# Shaping a minibinder against a YdhG-like protein

The target is a bacterial protein containing a YdhG-like domain. Its binding site spans several beta strands and neighboring loops, where tyrosines lie beside polar and positively charged side chains.

Target sequence: MERLSKDKQVQKFLEEMMKTDNKKFIILESIRNVVYTNNEKTKERIMYGGIMFSAEKDWGGIYVYKNHISFEFSEGFKLNDPENLLQGTGNKRRHLKLKSVSEISDKKVDFFVKQTLLF

Starting binder, 73 residues long: MNDILAGSKFGELSLEEQKEVVEQYVKELFAEGKTAEEIMVAVIKILNNKDNDYTDDLFSHARGVAEAIEENQ

The predicted pose of the binder on its target:
């Protein structure tokens, strides 16, 4: 595990995922690396069985499903999305469906995280 | 409403009808005394048993319902 969590419940969740579903763990680790590379002070906690990220307020989260991982942006409707990569039918929330580590690059996770955390 | 959510007919519904079914399930679990965390874990389990393109939207909708109920308590 390359990046430990300061939150004990998040750390336990990551350790259990690493043991039980390494493919999904690698996706989770890669998302967290993108998040913390852009802002080392980002807070995280367990919420609704997933990882919630916050700065001044909750801005996004990771949710684990049977066949994919969802990276959700709480106000994803505000993000610039010229390639129409974000999905979601709600008023504010948008998400990216991630099935492999390569999709973190293919679906521009860094691009959306930068908009959320830096601008 | 739970029978529809658990059964094969759920996938035949429109997205809006699926949202209504999931919303009613959330409300029923609150009435049974479940916490929002327990409810959303239960929702994920049921949605993961479906081969459904709308899983993320249904989860997000259910989450919005649970948050609204907690704010009114």
């Amino acid at each position: 595990m390359e990046r430990l969590s300061k939150d004990k419940q998040v750390q336990k969740f990551l350790e259990e995922m690493m043991k039980t579903d390494n493919k999904k763990f690698i996706i989770l680790e890669s998302i967290r690396n993108v998040v913390y590379t852009n802002n080392e002070k980002t807070k995280e906690r367990i919420m609704y069985g997933g990882i919630m990220f916050s700065a001044e307020k909750d801005w996004g989260g990771i949710y684990v499903y049977k066949n994919h991982i969802s990276f959700e942006f709480s106000e994803g409707f505000k993000l610039n999305d010229p390639e129409n990569l974000l999905q979601g039918t709600g008023n504010k929330r948008r998400h990216l469906k991630l099935k492999s580590v390569s999709e973190i690059s293919d679906k521009k996770v860094d691009f959306f995280v930068k908009q959320t955390l830096l601008f | 409403m739970n029978d529809i959510l658990a059964g094969s007919k759920f996938g035949e519904l429109s997205l809006e009808e699926q949202k209504e079914v999931v919303e009613q399930y959330v409300k029923e679990l609150f009435a049974e005394g479940k916490t929002a965390e327990e409810i959303m874990v239960a929702v994920i389990k049921i949605l993961n048993n479906k081969d459904n393109d709308y899983t993320d939207d249904l989860f997000s909708h259910a989450r919005g319902v649970a948050e609204a109920i907690e704010e009114n308590q």

All structures and binding effects described here are computed, and none has been measured.

The binder's second helix lies against the target's Tyr48 and Tyr65. Its third helix crosses the strands and reaches the target's Arg93 and Lys97, while its first touches the target's Thr89. Each design adds mutations to the best binder so far, called the reference.

## Helix 3 and the target's tyrosines

The first design changes alanine 36 to methionine, phenylalanine 59 to aspartate and arginine 63 to asparagine. Predicted affinity falls sharply, and no bound arrangement can be modelled reliably. In the reference, Phe59 rests against the target's Tyr63 and Tyr65, and Arg63 pairs with its Glu72. Removing both large side chains may leave helix 3 poorly supported.

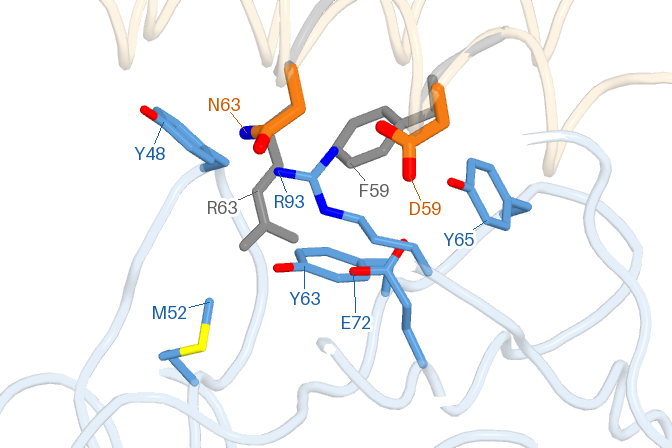
Arginine 63 to asparagine and phenylalanine 59 to aspartate, overlaid on the reference pose, with old side chains gray, new ones orange and target residues, including Tyr63, Tyr65 and Glu72, blue. Throughout, dashed lines are the polar contacts of just the one model drawn; the discussion ignores those that don't recur across predictions.

Again from the starting binder, lysine 19 goes to arginine, isoleucine 44 to leucine, aspartate 53 to arginine and phenylalanine 59 to tyrosine. Predicted affinity falls. Tyr59 gains a hydrogen bond to the backbone of target Tyr48 but leaves target Tyr65, and the binder's Glu37 loses its bond to target Gly49. The new bond may not repay those losses.

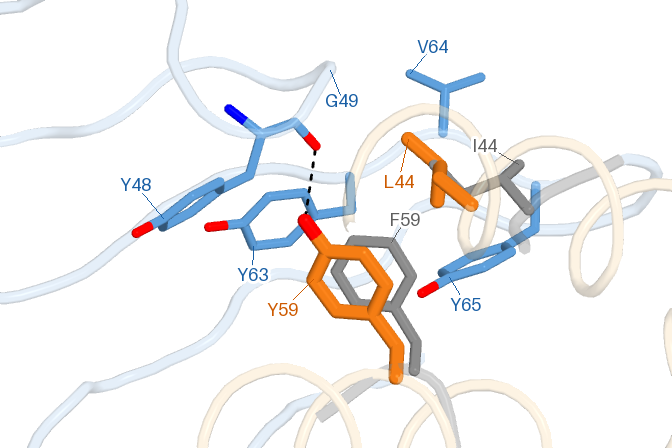
Phenylalanine 59 to tyrosine and isoleucine 44 to leucine, beside target Tyr48, Tyr63 and Tyr65.

Changing valine 41 to alanine, threonine 55 to valine and glycine 64 to aspartate makes predicted affinity rise. On helix 3, Asp64 forms a salt bridge with target Arg93, which glycine only grazed. Val55 meets target Tyr65 as threonine did, but offers the ring a wholly nonpolar surface, while Ala41 just brushes target Tyr48. Any of these could contribute, and all three enter the new reference.

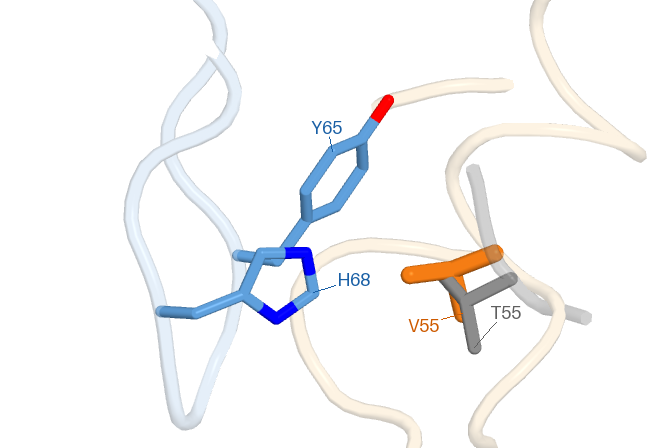
Threonine 55 to valine, with target Tyr65 and His68.

The next design takes glutamate 37 to aspartate, asparagine 49 to lysine, aspartate 53 to proline and phenylalanine 59 to histidine. Predicted affinity rises sharply. Asp37 and His59 both hydrogen bond to the backbone of target Tyr48, and the compact histidine ring still lies against target Tyr63. Pro53 keeps a backbone bond to target Lys97 and may stiffen the binder's loop, while Lys49 stays peripheral. The credit cannot be divided, and all four mutations carry forward into the reference.

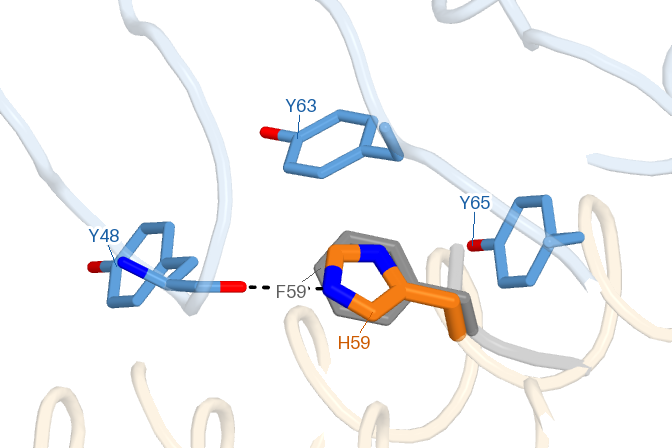
Phenylalanine 59 to histidine, among target Tyr48, Tyr63 and Tyr65.

With asparagine 48 to serine, serine 60 to alanine and arginine 63 to isoleucine, predicted affinity holds about level, so the reference stays. Ile63 gives up the salt bridge to target Glu72 but still touches target Tyr48 and Arg93. Removing a positive charge beside Arg93, which now pairs with the binder's Glu67, may offset the loss.

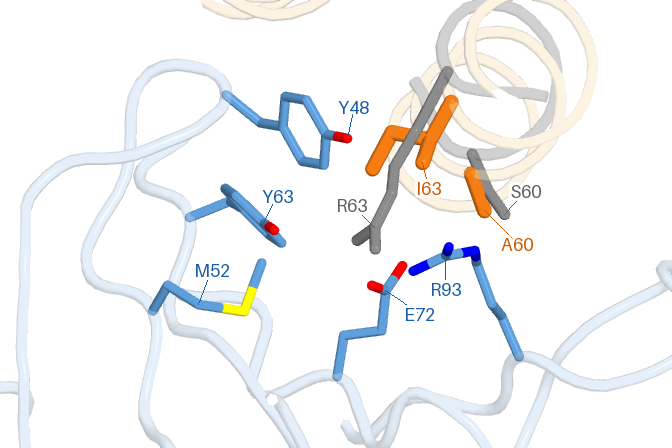
Arginine 63 to isoleucine and serine 60 to alanine, near target Tyr48, Glu72 and Arg93.

## The start of helix 3

Alanine 41 to valine, lysine 49 to phenylalanine, valine 55 to phenylalanine and aspartate 56 to glutamate together bring a steep fall in predicted affinity. Glu56 retains the bonds to target His68, Ser70 and Lys97, and Phe55 also reaches His68. Yet helix 2 loses contacts with target Met47, Tyr63 and Tyr65, suggesting that the larger side chains disturb how the binder sits.

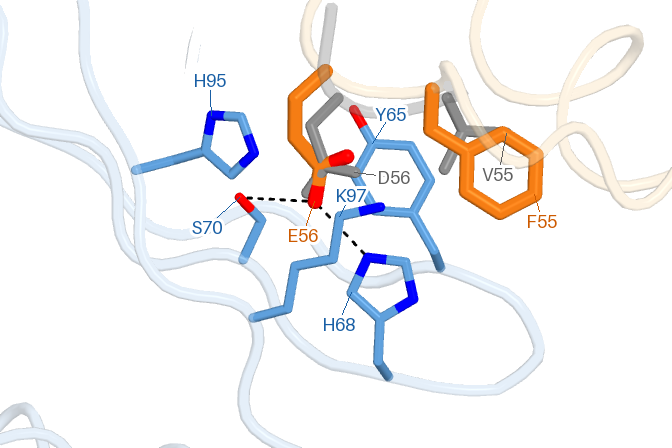
Aspartate 56 to glutamate and valine 55 to phenylalanine, with target Tyr65, His68, Ser70 and Lys97.

Another design changes alanine 36 to phenylalanine, leucine 47 to phenylalanine, histidine 59 to tyrosine and serine 60 to glutamate. Predicted affinity falls a long way, and the binder shifts on the target. Tyr59 bonds to the backbone of target Lys66 instead of Tyr48, and position 60 trades target Arg93 for Lys97. Asp37 also loses its bond to target Tyr48, so a looser hold on that loop is a plausible cause.

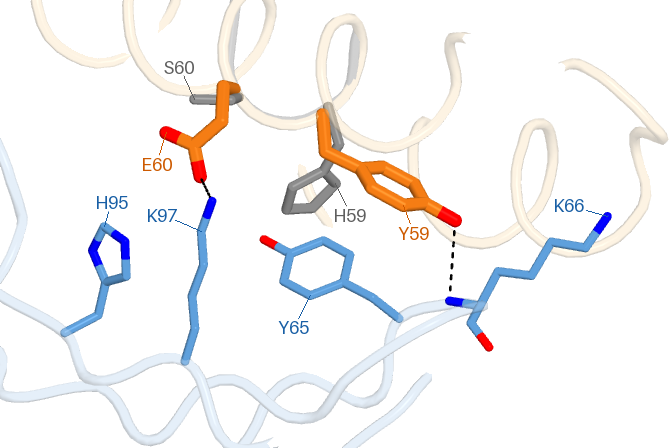
Histidine 59 to tyrosine and serine 60 to glutamate near target Tyr65, Lys66 and Lys97, with the old binder overlaid on the new pose.

## Along helix 2

When lysine 19 goes to tyrosine, aspartate 37 to histidine and valine 55 to proline, predicted affinity falls. Tyr19 still bonds to target Thr89, His37 to the backbone of target Tyr48, and Pro55 still meets target Tyr65. These contacts do little to explain the decline, although the binder's Asn48 loses its backbone-to-backbone bond with target Lys66.

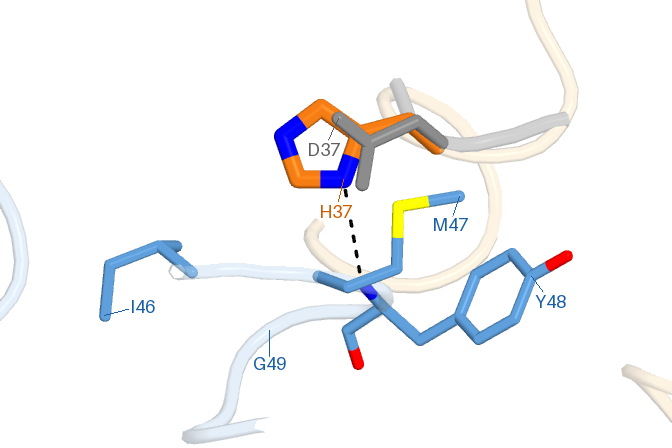
Aspartate 37 to histidine, beside target Ile46, Met47 and Tyr48.

Mutating glutamine 24 to alanine, methionine 40 to alanine and asparagine 48 to serine leaves predicted affinity essentially unchanged, and the reference is kept. Position 24 has no lasting contact with the target, and Ala40 still reaches target Tyr48. Ser48 preserves the bond to target Lys66, which runs between backbones and so need not depend on asparagine.

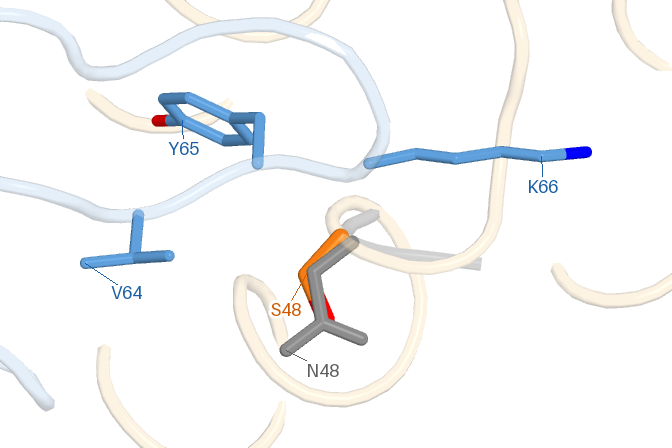
Asparagine 48 to serine, with target Val64, Tyr65 and Lys66.

## The two ends of helix 3

Next come alanine 36 to isoleucine, methionine 40 to tryptophan and aspartate 56 to tryptophan. Predicted affinity falls. Trp56 spreads across the site and bonds to target Glu72, but gives up aspartate's hydrogen bonds to target His68 and Ser70 and its salt bridge to Lys97. Broad contact seems a poor substitute for well-matched polar partners.

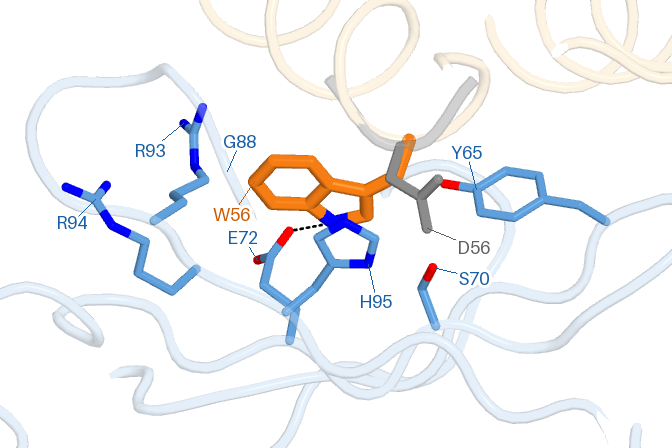
Aspartate 56 to tryptophan, among target Tyr65, Ser70, Glu72, Arg93 and His95.

A design with lysine 19 to tyrosine, lysine 49 to tyrosine and glutamate 67 to valine shows a fall in predicted affinity. The binder moves, and position 19 loses its bond to target Thr89. Val67 still touches target Tyr48 but cannot hydrogen bond through its side chain as glutamate did. These outlying polar contacts may help set the binder's orientation.

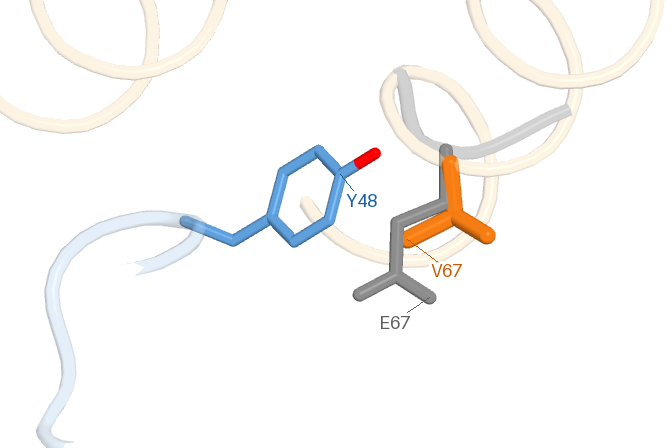
Glutamate 67 to valine beside target Tyr48, with the old binder overlaid on the new pose.

Changing asparagine 48 to leucine, aspartate 56 to histidine and arginine 63 to glutamine makes predicted affinity fall steeply. The modelled complex is too uncertain to show new contacts. The mutations remove the charges that paired with target Lys97 and Glu72. Since the Ile63 design tolerated losing the Glu72 pairing, the loss of Asp56 is a reasonable suspect.

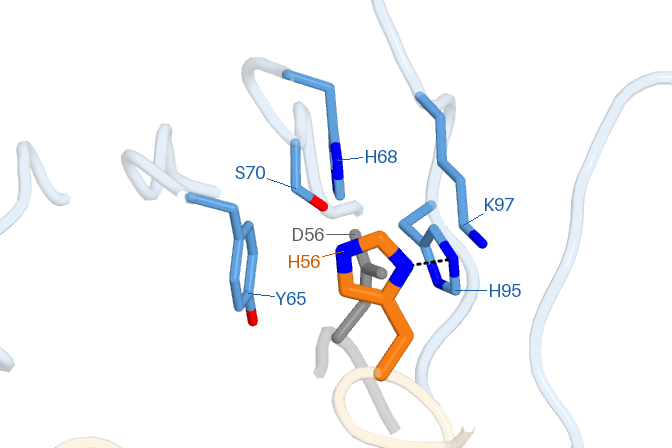
Aspartate 56 to histidine, with target His68, Ser70, His95 and Lys97.

## Between the target's Tyr48 and Tyr65

Here lysine 19 changes to asparagine, valine 55 to leucine and histidine 59 to isoleucine. The result is a large fall in predicted affinity. Ile59 has no polar side chain to offer the backbone of target Tyr48 and rests on target Tyr65, as Leu55 does. Asp37 loses its bond to that same backbone, and Asn19 no longer holds target Thr89, so several lost anchors probably add up.

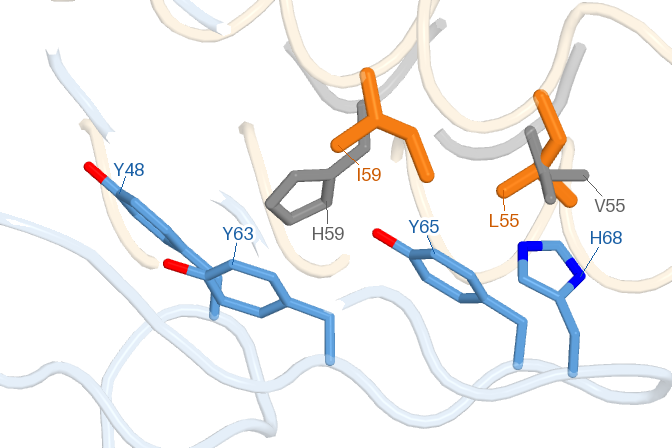
Histidine 59 to isoleucine and valine 55 to leucine, near target Tyr48, Tyr63 and Tyr65.

With aspartate 37 to alanine, asparagine 48 to serine, valine 55 to leucine and glutamate 67 to lysine, predicted affinity falls sharply. Ala37 lets go of target Met47 and Tyr48, and Lys67 hardly reaches that tyrosine. Leu55 stays on target Tyr65, and Ser48 was tolerated in earlier designs. Weaker contact with the target's Tyr48 loop is a likely factor, though leucine's bulk may also matter.

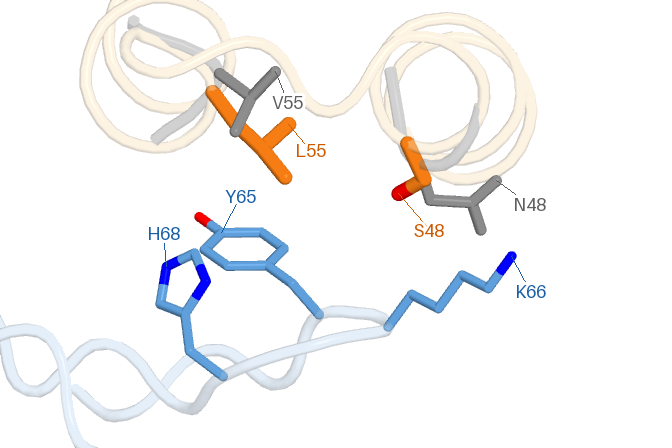
Asparagine 48 to serine and valine 55 to leucine near target Tyr65, Lys66 and His68, with the old binder overlaid on the new pose.

Alanine 42 to methionine, isoleucine 44 to glutamine and arginine 63 to methionine leave predicted affinity much the same, and none is adopted. Met42 makes no lasting contact. Gln44 stays against target Gly49 and Tyr65 and adds a bond to the backbone of target Val64. Like isoleucine earlier, Met63 keeps contact with target Tyr48 and Arg93 without carrying a charge.

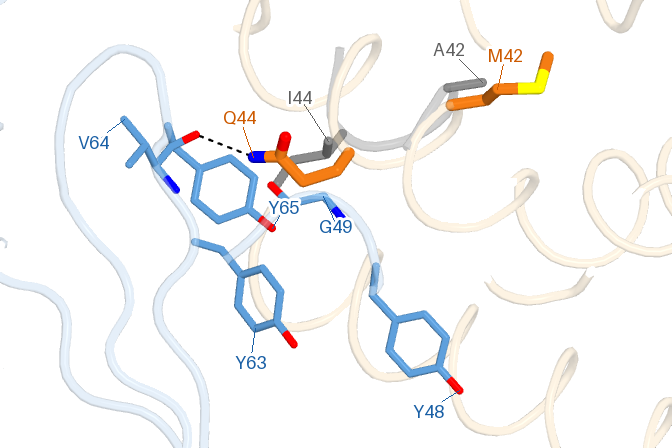
Isoleucine 44 to glutamine and alanine 42 to methionine, with target Gly49, Val64 and Tyr65.

## Around the target's Glu72, Thr89 and Arg93

The following design takes lysine 50 to phenylalanine, valine 55 to isoleucine and arginine 63 to glutamate. Predicted affinity falls far below the reference. Glu63 gains a salt bridge with target Arg93 but places a negative charge beside target Glu72. That repulsion may outweigh the gain, although the other mutations and lost contacts along helix 2 could share the blame.

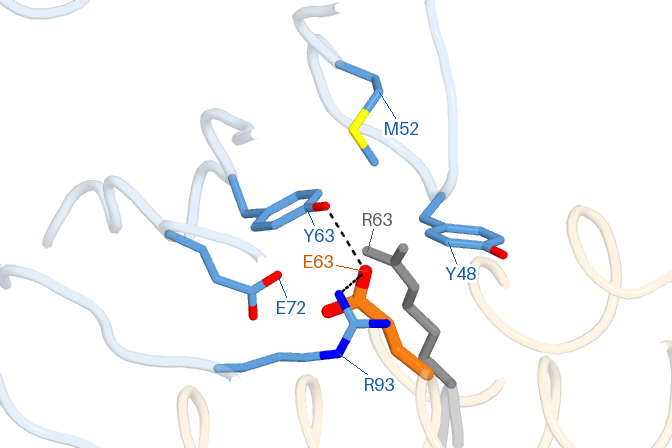
Arginine 63 to glutamate, near target Tyr48, Glu72 and Arg93.

Mutating lysine 19 to leucine, lysine 50 to leucine, aspartate 57 to asparagine and aspartate 64 to glycine produces a steep fall in predicted affinity. Positions 19 and 57 both lose their hydrogen bonds to target Thr89, and Gly64 cannot form the salt bridge with target Arg93. The binder's Glu67 pairs with that arginine instead, apparently without making up the difference.

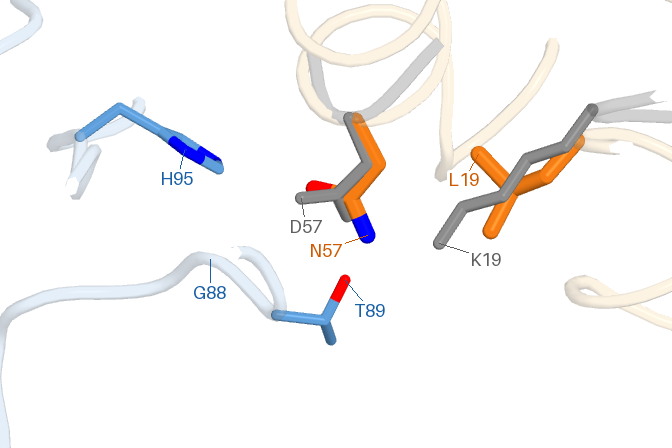
Aspartate 57 to asparagine and lysine 19 to leucine, beside target Gly88, Thr89 and His95.

When histidine 59 goes to arginine, serine 60 to leucine and arginine 63 to lysine, predicted affinity falls heavily. Arg59 and Lys63 both pair with target Glu72, but positions 37 and 59 lose their bonds to the backbone of target Tyr48. Leu60 also gives up serine's hydrogen bonds to target Arg93. The added charge pairing seems unable to replace these bonds.

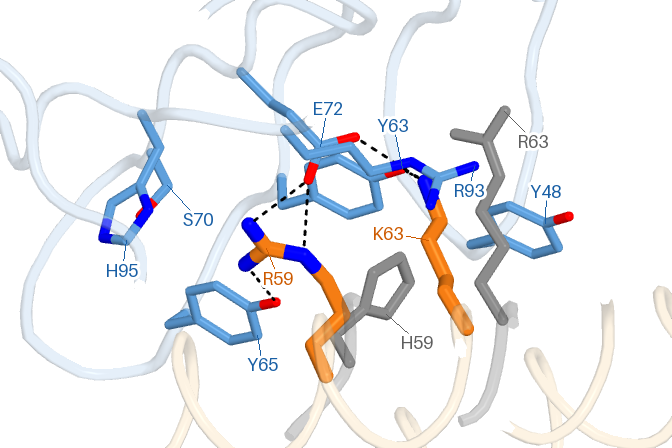
Arginine 63 to lysine and histidine 59 to arginine, among target Tyr48, Tyr63, Tyr65, Glu72 and Arg93.

## The whole interface

The best design is the fourth, with predicted affinity far above the start and a confidently modelled interface. It carries Ala41, Val55 and Asp64 from the third design, together with Asp37, Lys49, Pro53 and His59.

Final binder: MNDILAGSKFGELSLEEQKEVVEQYVKELFAEGKTADEIMAAVIKILNKKDNPYVDDLHSHARDVAEAIEENQ

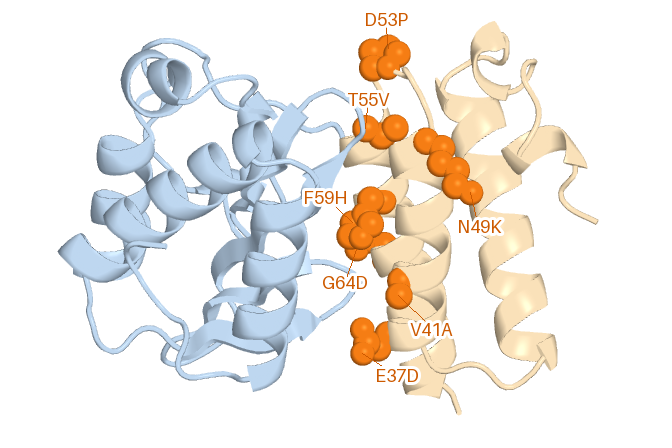
The final complex, with the target pale blue, the binder pale orange and side chains that differ from the start as orange spheres.

Because the mutations came in groups, the preferences of single positions remain inferences. The predictions favor a binder that holds the backbone of target Tyr48 with compact polar side chains, Asp37 and His59, while Glu67 bonds to the same residue. They also favor short acidic side chains along helix 3: Asp56 for the target's His68, Ser70 and Lys97, Asp57 for its Thr89, and Asp64 for its Arg93. The binder's Lys19 and Ser60 support those last two sites with hydrogen bonds.

Against target Tyr65, the favored surface is modest in size and mostly nonpolar, built from Val55, Ile44 and Leu47. There is room for variation, since designs with alanine at 40, glutamine at 44, serine at 48, alanine at 60, or isoleucine or methionine at 63 keep their predicted affinity.

The predictions disfavor designs that enlarge positions 55 or 56, replace His59, put an acid at 63 beside target Glu72, or strip polar partners from the target's Tyr48 and Thr89 loops. Overall, they favor side chains that make their own contacts while leaving the rest of the binder seated.